The target is a C-X-C motif chemokine from Sauria.

Target sequence: MNGKLVAVLALFLISAAMSQGRTLARMGMELRCQCIATHSKFIPPRNIQDVKLTQSGPHCKNVEVIATLKDGKEVCLDPTAPWVQVIIKAILAK

Starting nanobody, numbered sequentially along the chain: QVQLVESGGGLVQAGASLRLSCAASGSINEDYIIRMGWYRQAPGKQRELVAAILPGYGITNYADSVKGRFTISRDRAKNMVYLQMNSLKPEDTAVYYCNFKQYYDDEGTDSWGQGTQVTVSS

This is the structural model for those sequences.
């Protein structure tokens, strides 16, 4: 058994595995955020069915606030809008 | 303009119950109301949230000090908001205020009542 050949093969396999891990992590970060644009204008409560808050994490640095409207459409809300802040604080105080 | 009038305060002994009422009148448009709530202010302290309803969002909040003892509710048809206060403690002594928070376009406004005194003796 040639020890040099085994060592070279092992180093190659380790390098390939490390390269694949970094590529997958980067792809996961890019696919994590759901919101591209946000809606800042007040939406009357009668048009909203539900609001979900997703805090920042490893794959998306942004806080995301997503409303489901009565018609089933989803809208990303601007987390800095004052009326949205009222909702965020209420969710977090639950 | 929305006008709010509180009632139901008084002097009670520790362990008693009270029910506060808030009557809302004037130009009420529920499309603009994001939150209805009760606040209180004891002498020498800042006004603090006691309980809130966000009716379009299915959210009810309570201060930690009142959880399990106080219940906020409303009667939409009568434009009334209530605070049922059970197992009252001397620490609950304060002026209680009703508040509606409304947004029209991007401008938020708060409507406040005059307050009702609650005094709990030991």
């Amino acid at each position: 058994m040639n020890g040099k050949l085994v060592a070279v093969l092992a180093l190659f396999l380790i390098s390939a595995a490390m390269s694949q891990g970094r590529t997958l992590a980067r792809m996961g970060m890019e696919l994590r955020c759901q919101c591209i644009a946000t809606h800042s204008k007040f939406i009357p409560p009668r048009n909203i069915q539900d609001v979900k808050l997703t805090q920042s994490g490893p794959h998306c640095k942004n806080v995301e606030v997503i409303a489901t409207l009565k018609d089933g459409k989803e809208v990303c809300l601007d987390p800095t809008a004052p009326w949205v802040q009222v909702i965020i604080k209420a969710i977090l105080a639950k | 303009q929305v006008q709010l009038v509180e009632s139901g305060g008084g002097l009670v002994q520790a362990g008693a119950s009270l029910r506060l009422s808030c009557a809302a009148s004037g130009s009420i448009n529920e499309d603009y109301i994001i939150r209805m709530g009760w606040y209180r202010q004891a002498p020498g302290k800042q006004r603090e949230l006691v309980a809130a309803i966000l009716p379009g969002y299915g959210i009810t909040n309570y201060a930690d000090s009142v959880k399990g003892r106080f219940t906020i509710s409303r009667d939409r048809a009568k434009n009334m908001v209530y605070l049922q206060m059970n197992s009252l403690k001397p620490e609950d002594t304060a002026v209680y205020y009703c508040n509606f928070k409304q947004y029209y376009d991007d401008e938020g406004t708060d409507s406040w009542g005059q307050g009702t005194q609650v005094t709990v003796s030991s």

All structures here are models, so every effect on binding is a prediction and not a measurement.

The first variant changes the binder's tyrosine 57 to phenylalanine and tyrosine 103 to aspartate, and comes out far behind the starting design in the prediction. In the parent, Tyr57 in CDR2 rests on the target's Pro45, Ile48, Val51 and Ile87, while Tyr103 in CDR3 covers its Phe42, Pro82 and Trp83. The variant has no reliable pose. A charge against those nonpolar rings is a plausible cause, though neither replacement is tested alone.

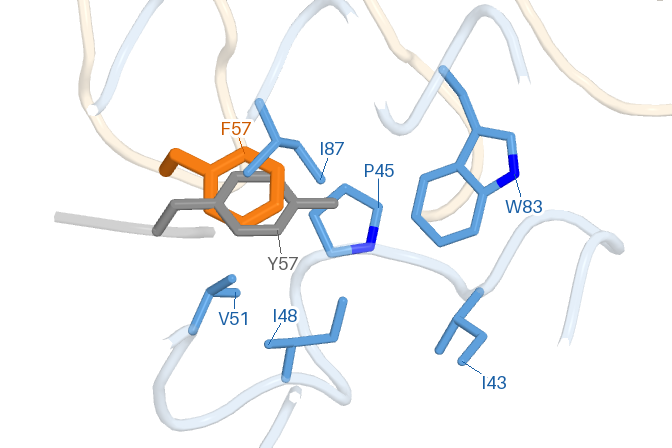
Tyrosine 57 to phenylalanine near the target's Pro45, Ile48, Val51 and Ile87, with the old side chain gray, the new one orange and target residues blue. Here and below, any dashes link polar atoms that lie close in one sampled model; a bond that most other predictions lack is treated as absent in the text.

Changing glycine 56 to phenylalanine and tyrosine 103 to alanine also lands far behind in the prediction, with no dependable placement. Gly56 in CDR2 only grazes the target's Pro45 and Ile48. A ring there may crowd the loop, while alanine at 103 is probably too short to cover the target's Phe42 and Trp83.

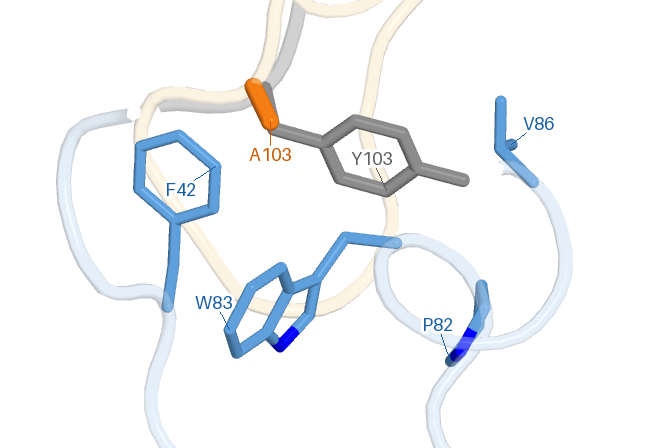
Tyrosine 103 to alanine beside the target's Phe42, Pro82 and Trp83.

Isoleucine 59 to methionine, in CDR2, leaves the binder far behind in the prediction. Ile59 lies against the target's Ala90 and Lys94, and methionine keeps both and adds Ile91. The contacts do not explain the loss, but they show that touching more residues need not help.

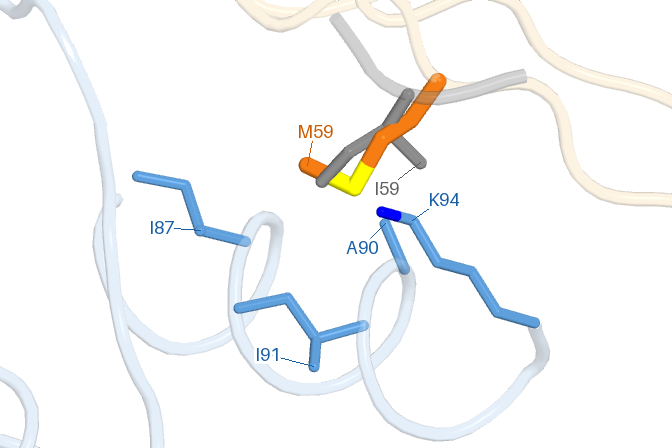
Isoleucine 59 to methionine near the target's Ala90, Ile91 and Lys94.

With tyrosine 57 to leucine, the variant comes out ahead in the prediction and becomes the parent. Leucine keeps the target's Ile48 and Ile87 but gives up Pro45 and Val51, and the binder's Ile34 in CDR1 gains contact with the target's Phe42. A smaller aliphatic side chain may let the binder settle better on this nonpolar surface.

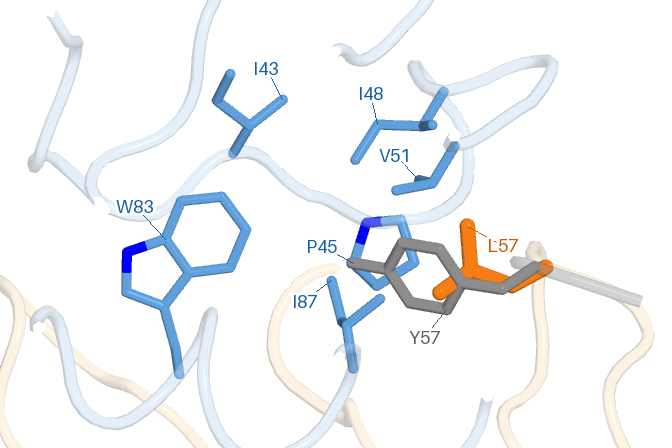
Tyrosine 57 to leucine among the target's Pro45, Ile48, Val51 and Ile87.

Asparagine 61 to tyrosine, together with tyrosine 103 to phenylalanine, comes out ahead in the prediction, and both are carried forward. Asn61 in CDR2 hydrogen-bonds to the backbone of the target's Ala90, whereas tyrosine lies across Ala90, Ala93 and Lys94. Phe103 keeps the target's Phe42, Pro82 and Trp83 but loses Tyr103's hydrogen bond to the Trp83 backbone. Broader nonpolar contact may outweigh the lost bonds, though the credit belongs to the pair.

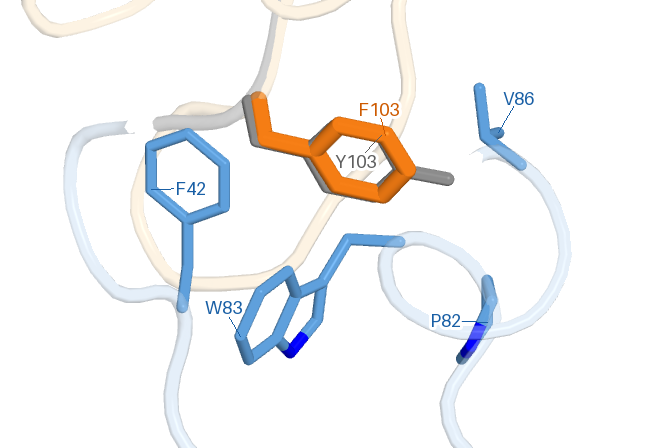
Tyrosine 103 to phenylalanine against the target's Phe42, Pro82 and Trp83.

The prediction puts tyrosine 32 to phenylalanine with aspartate 106 to threonine far behind, and the binding mode becomes uncertain. Tyr32 in CDR1 merely brushes the target's Phe42. Asp106 in CDR3 rests against the target's Lys41 and hydrogen-bonds to the Phe42 backbone, so disturbing that polar anchor is the likelier cause.

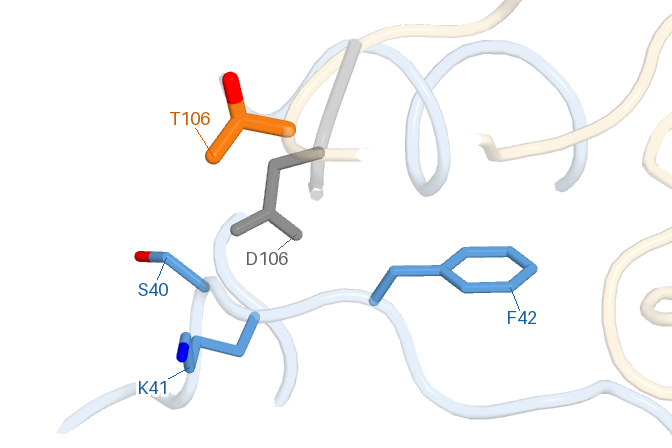
Aspartate 106 to threonine near the target's Ser40, Lys41 and Phe42, with the variant laid onto the parent's pose.

Arginine 35 to asparagine plus leucine 54 to methionine falls far behind in the prediction. In CDR1, Asn35 keeps the target's Val86 and removes a positive charge from beside its Lys89. In CDR2, Met54 adds Val86 to leucine's contacts with the target's Ile87 and Ala90. Both look harmless, and the binder's Tyr61 slipping off the target's Lys94 hardly accounts for so large a drop.

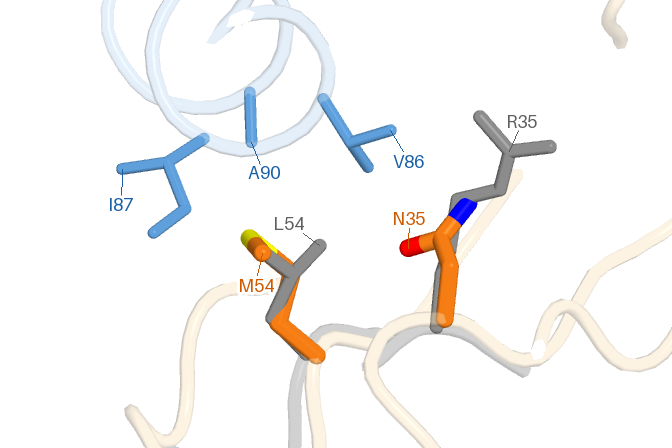
Leucine 54 to methionine and arginine 35 to asparagine near the target's Val86, Ile87 and Ala90.

A variant with isoleucine 34 to valine and phenylalanine 103 to isoleucine comes out far behind in the prediction and cannot be placed with confidence. The parent's Ile34 touches the target's Phe42, Trp83, Val86 and Ile87, and its Phe103 shares Phe42 and Trp83. Shrinking both probably leaves this hydrophobic patch poorly filled.

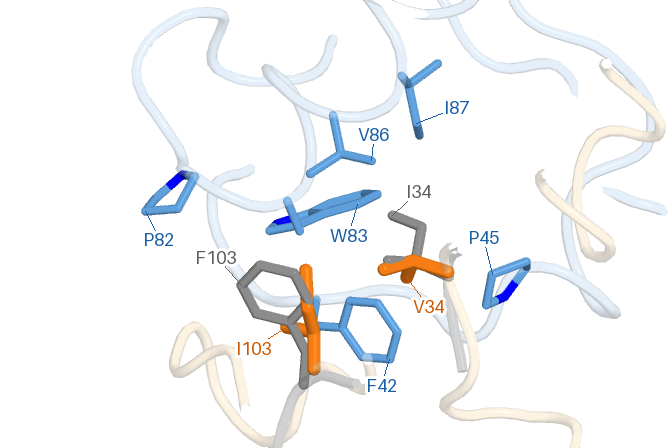
Isoleucine 34 to valine and phenylalanine 103 to isoleucine near the target's Phe42, Trp83 and Val86, with the variant laid onto the parent's pose.

Pairing aspartate 31 to serine with isoleucine 34 to valine again ends far behind in the prediction. Asp31 in CDR1 touches the target's Pro44 and forms a salt bridge with its Arg46, but serine retains only Pro44. Val34 holds the target's Phe42 and Val86 and loses Trp83 and Ile87. Either the lost charge pair or the thinner packing could be responsible.

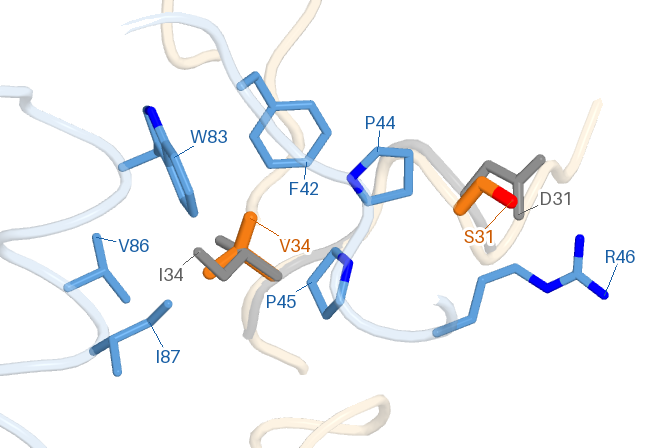
Isoleucine 34 to valine and aspartate 31 to serine near the target's Phe42, Arg46, Trp83 and Ile87.

Aspartate 31 to glutamate and arginine 35 to proline put the binder far behind in the prediction, and in a different pose. Glu31 makes a backbone-to-backbone hydrogen bond with the target's Gln55 instead of the Arg46 salt bridge, and position 35 moves from the target's Val86 to Leu92. Since glutamate preserves the charge, distortion of CDR1 by proline is a reasonable suspect.

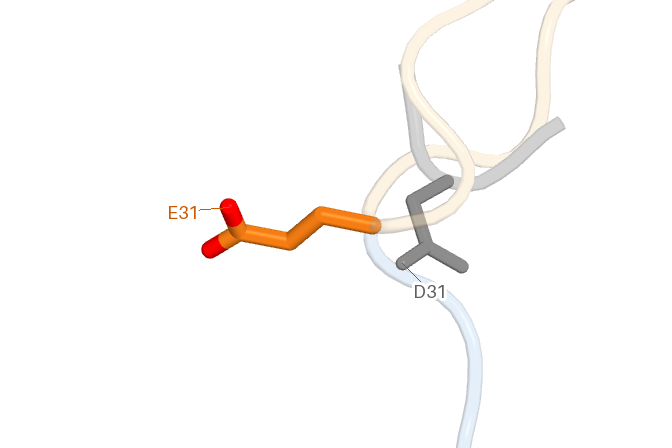
Aspartate 31 to glutamate, with the parent laid onto the variant's pose and no target residue near enough to draw.

The variant carrying tyrosine 32 to phenylalanine and tyrosine 61 to histidine comes out behind in the prediction. Phe32 skims the target's Phe42 as tyrosine does. His61 keeps the target's Ala90 and Ala93 but not Lys94, so the smaller, more polar ring may cover the helix end less well. The pose survives with Phe32, which adds to the suspicion on Thr106 earlier.

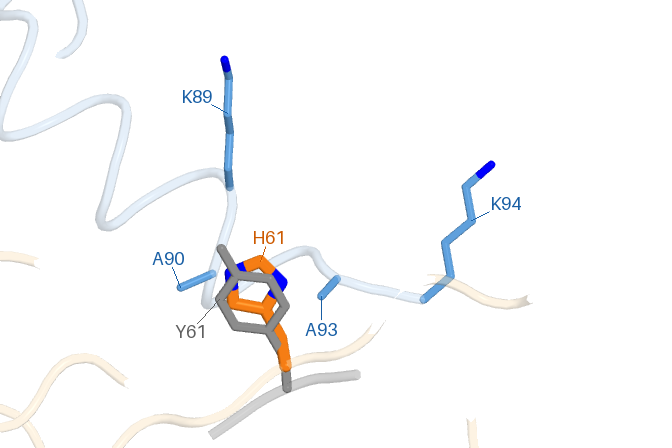
Tyrosine 61 to histidine beside the target's Ala90, Ala93 and Lys94.

For glycine 56 to leucine with leucine 57 to tryptophan, the prediction is far behind the parent, and no convincing pose emerges. Gly56 sits at the fringe of the target's Pro45, Arg46 and Ile48, while Leu57 in this parent meets Ile48, Val51 and Ile87. The added bulk may not fit, or the loop may need glycine's flexibility.

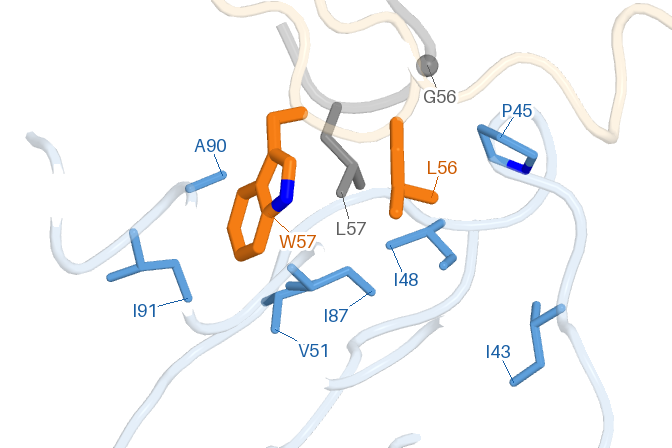
Leucine 57 to tryptophan and glycine 56 to leucine near the target's Pro45, Ile48, Val51 and Ile87.

Isoleucine 34 to leucine and proline 55 to threonine together come out ahead in the prediction, giving a new parent. Leu34 keeps the target's Phe42, Trp83, Val86 and Ile87. Thr55 in CDR2 lightly touches the target's Pro45, where proline has no consistent contact. The binder's Phe103 gains Val86, its Leu57 trades Ile87 for Asp50, and its Tyr61 loses Lys94. This suggests a subtle reseating, which cannot be assigned to either replacement.

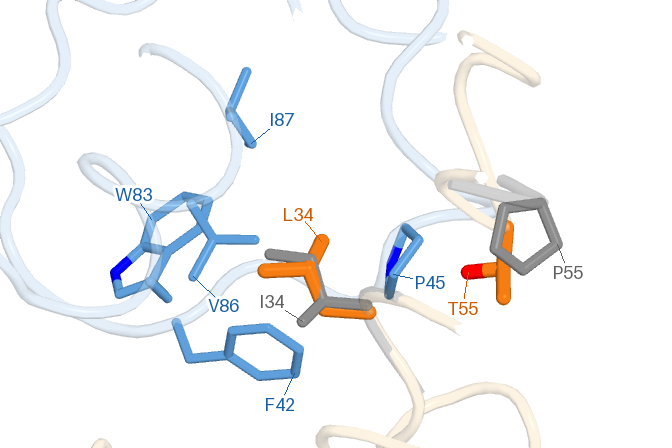
Isoleucine 34 to leucine and proline 55 to threonine near the target's Phe42, Pro45, Trp83 and Ile87.

On its own, phenylalanine 103 to methionine falls behind in the prediction. Methionine keeps the target's Phe42 and Trp83 but loses Pro82 and Val86, and the binder's Leu34 loses the target's Ile87. A flat ring seems to fill this site better than a flexible chain.

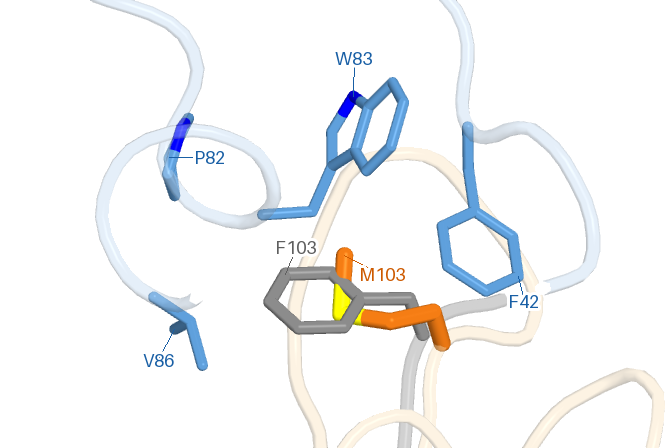
Phenylalanine 103 to methionine among the target's Phe42, Pro82, Trp83 and Val86.

Aspartate 31 to proline with tyrosine 61 to leucine comes out far behind in the prediction, and the binder docks differently. Pro31 has no lasting target contact, and Leu61 meets the target's Ile91 instead of Ala90 and Ala93. Losing both the Arg46 salt bridge and the ring on the helix may release the original orientation.

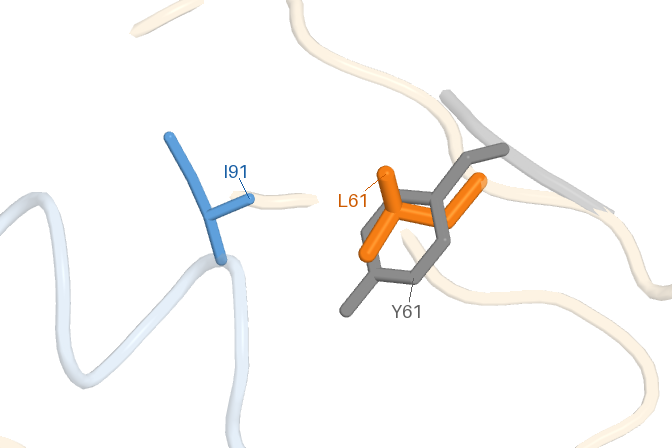
Tyrosine 61 to leucine beside the target's Ile91, with the parent laid onto the variant's pose.

Combining leucine 34 to aspartate with leucine 54 to isoleucine drops the variant far behind in the prediction, without a trustworthy pose. Aspartate would bury a charge against the target's Phe42, Trp83, Val86 and Ile87, which is probably costly. That obscures any effect of Ile54, where leucine rests on the target's Ile87 and Ala90.

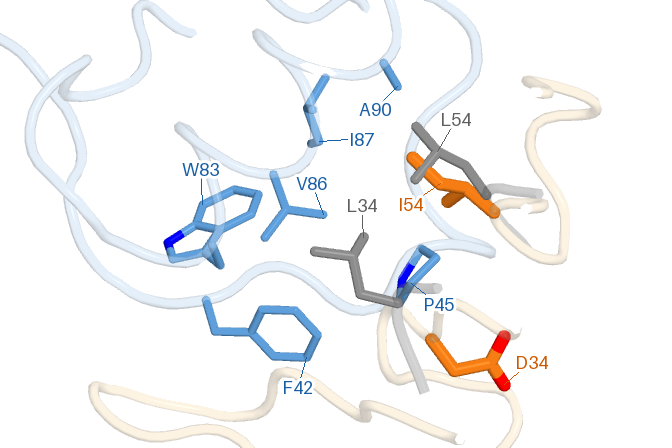
Leucine 34 to aspartate and leucine 54 to isoleucine near the target's Trp83, Val86, Ile87 and Ala90, with the variant laid onto the parent's pose.

Glutamine 102 to aspartate plus phenylalanine 103 to tyrosine is also far behind in the prediction, its placement unresolved. Gln102 in CDR3 makes no regular target contact, while Phe103 covers the target's Phe42, Pro82, Trp83 and Val86. Earlier parents accommodate Tyr103, so Asp102 may be unsettling the loop, although tyrosine could also suit this parent less well.

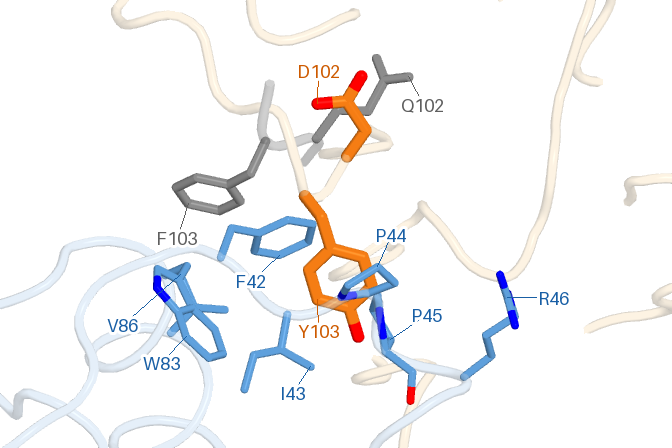
Phenylalanine 103 to tyrosine and glutamine 102 to aspartate near the target's Phe42, Trp83 and Val86, with the variant laid onto the parent's pose.

Leucine 54 to histidine alone comes out far behind in the prediction. Histidine keeps the target's Ala90 but loses Ile87. The binder's Leu34 shifts from the target's Phe42 to Pro45, its Arg35 leaves Val86, and its Tyr61 leaves Ala90. A polar ring against this helix appears to disturb packing across the interface.

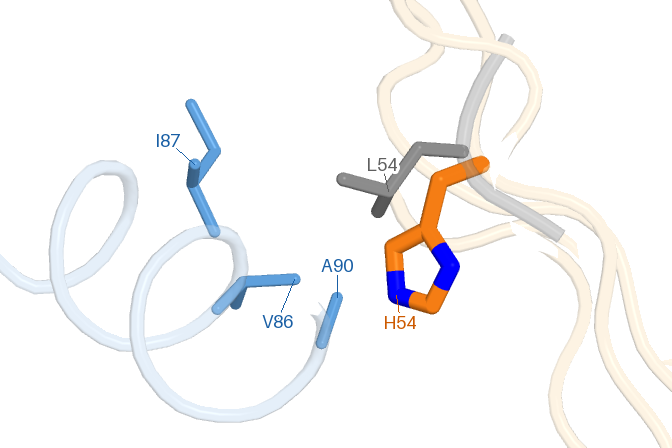
Leucine 54 to histidine near the target's Val86, Ile87 and Ala90.

The best design overall carries Leu34, Thr55, Leu57, Tyr61 and Phe103. It comes out far ahead of the start in the prediction, with a confidently modeled interface.

Final sequence: QVQLVESGGGLVQAGASLRLSCAASGSINEDYILRMGWYRQAPGKQRELVAAILTGLGITYYADSVKGRFTISRDRAKNMVYLQMNSLKPEDTAVYYCNFKQFYDDEGTDSWGQGTQVTVSS

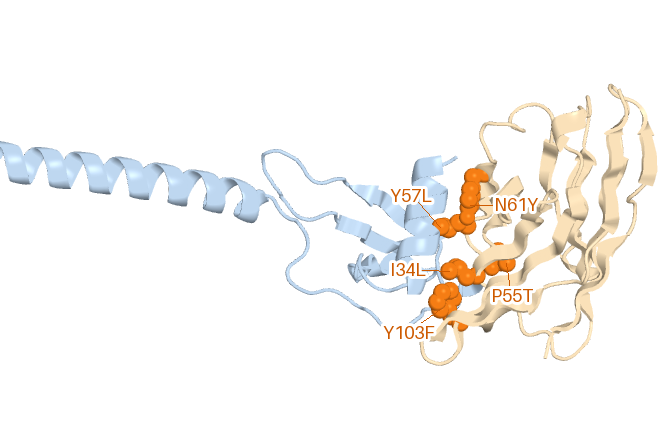
The final complex, with the target pale blue, the binder pale orange and side chains that differ from the start as orange spheres.

The predictions favor close nonpolar packing on the target's Phe42 and its helix from Pro82 to Ala93. On the binder, that means leucine at 34 and phenylalanine at 103 over the target's Phe42, Trp83 and Val86, and leucine at 54 on Ile87 and Ala90. Leucine at 57 suits the target's Ile48 and Val51, while isoleucine at 59 and tyrosine at 61 cover the helix end around Ala90. The favored designs also keep two polar anchors, the binder's Asp31 on the target's Arg46 and its Asp106 on the Phe42 backbone.

Methionine at binder positions 59 or 103 and histidine at 54 are each disfavored alone. With less certainty, because they come from paired replacements, the predictions argue against charged or smaller side chains at 34 and 103, bulk at 56, tryptophan at 57, aspartate at 102, and proline at 31 or 35.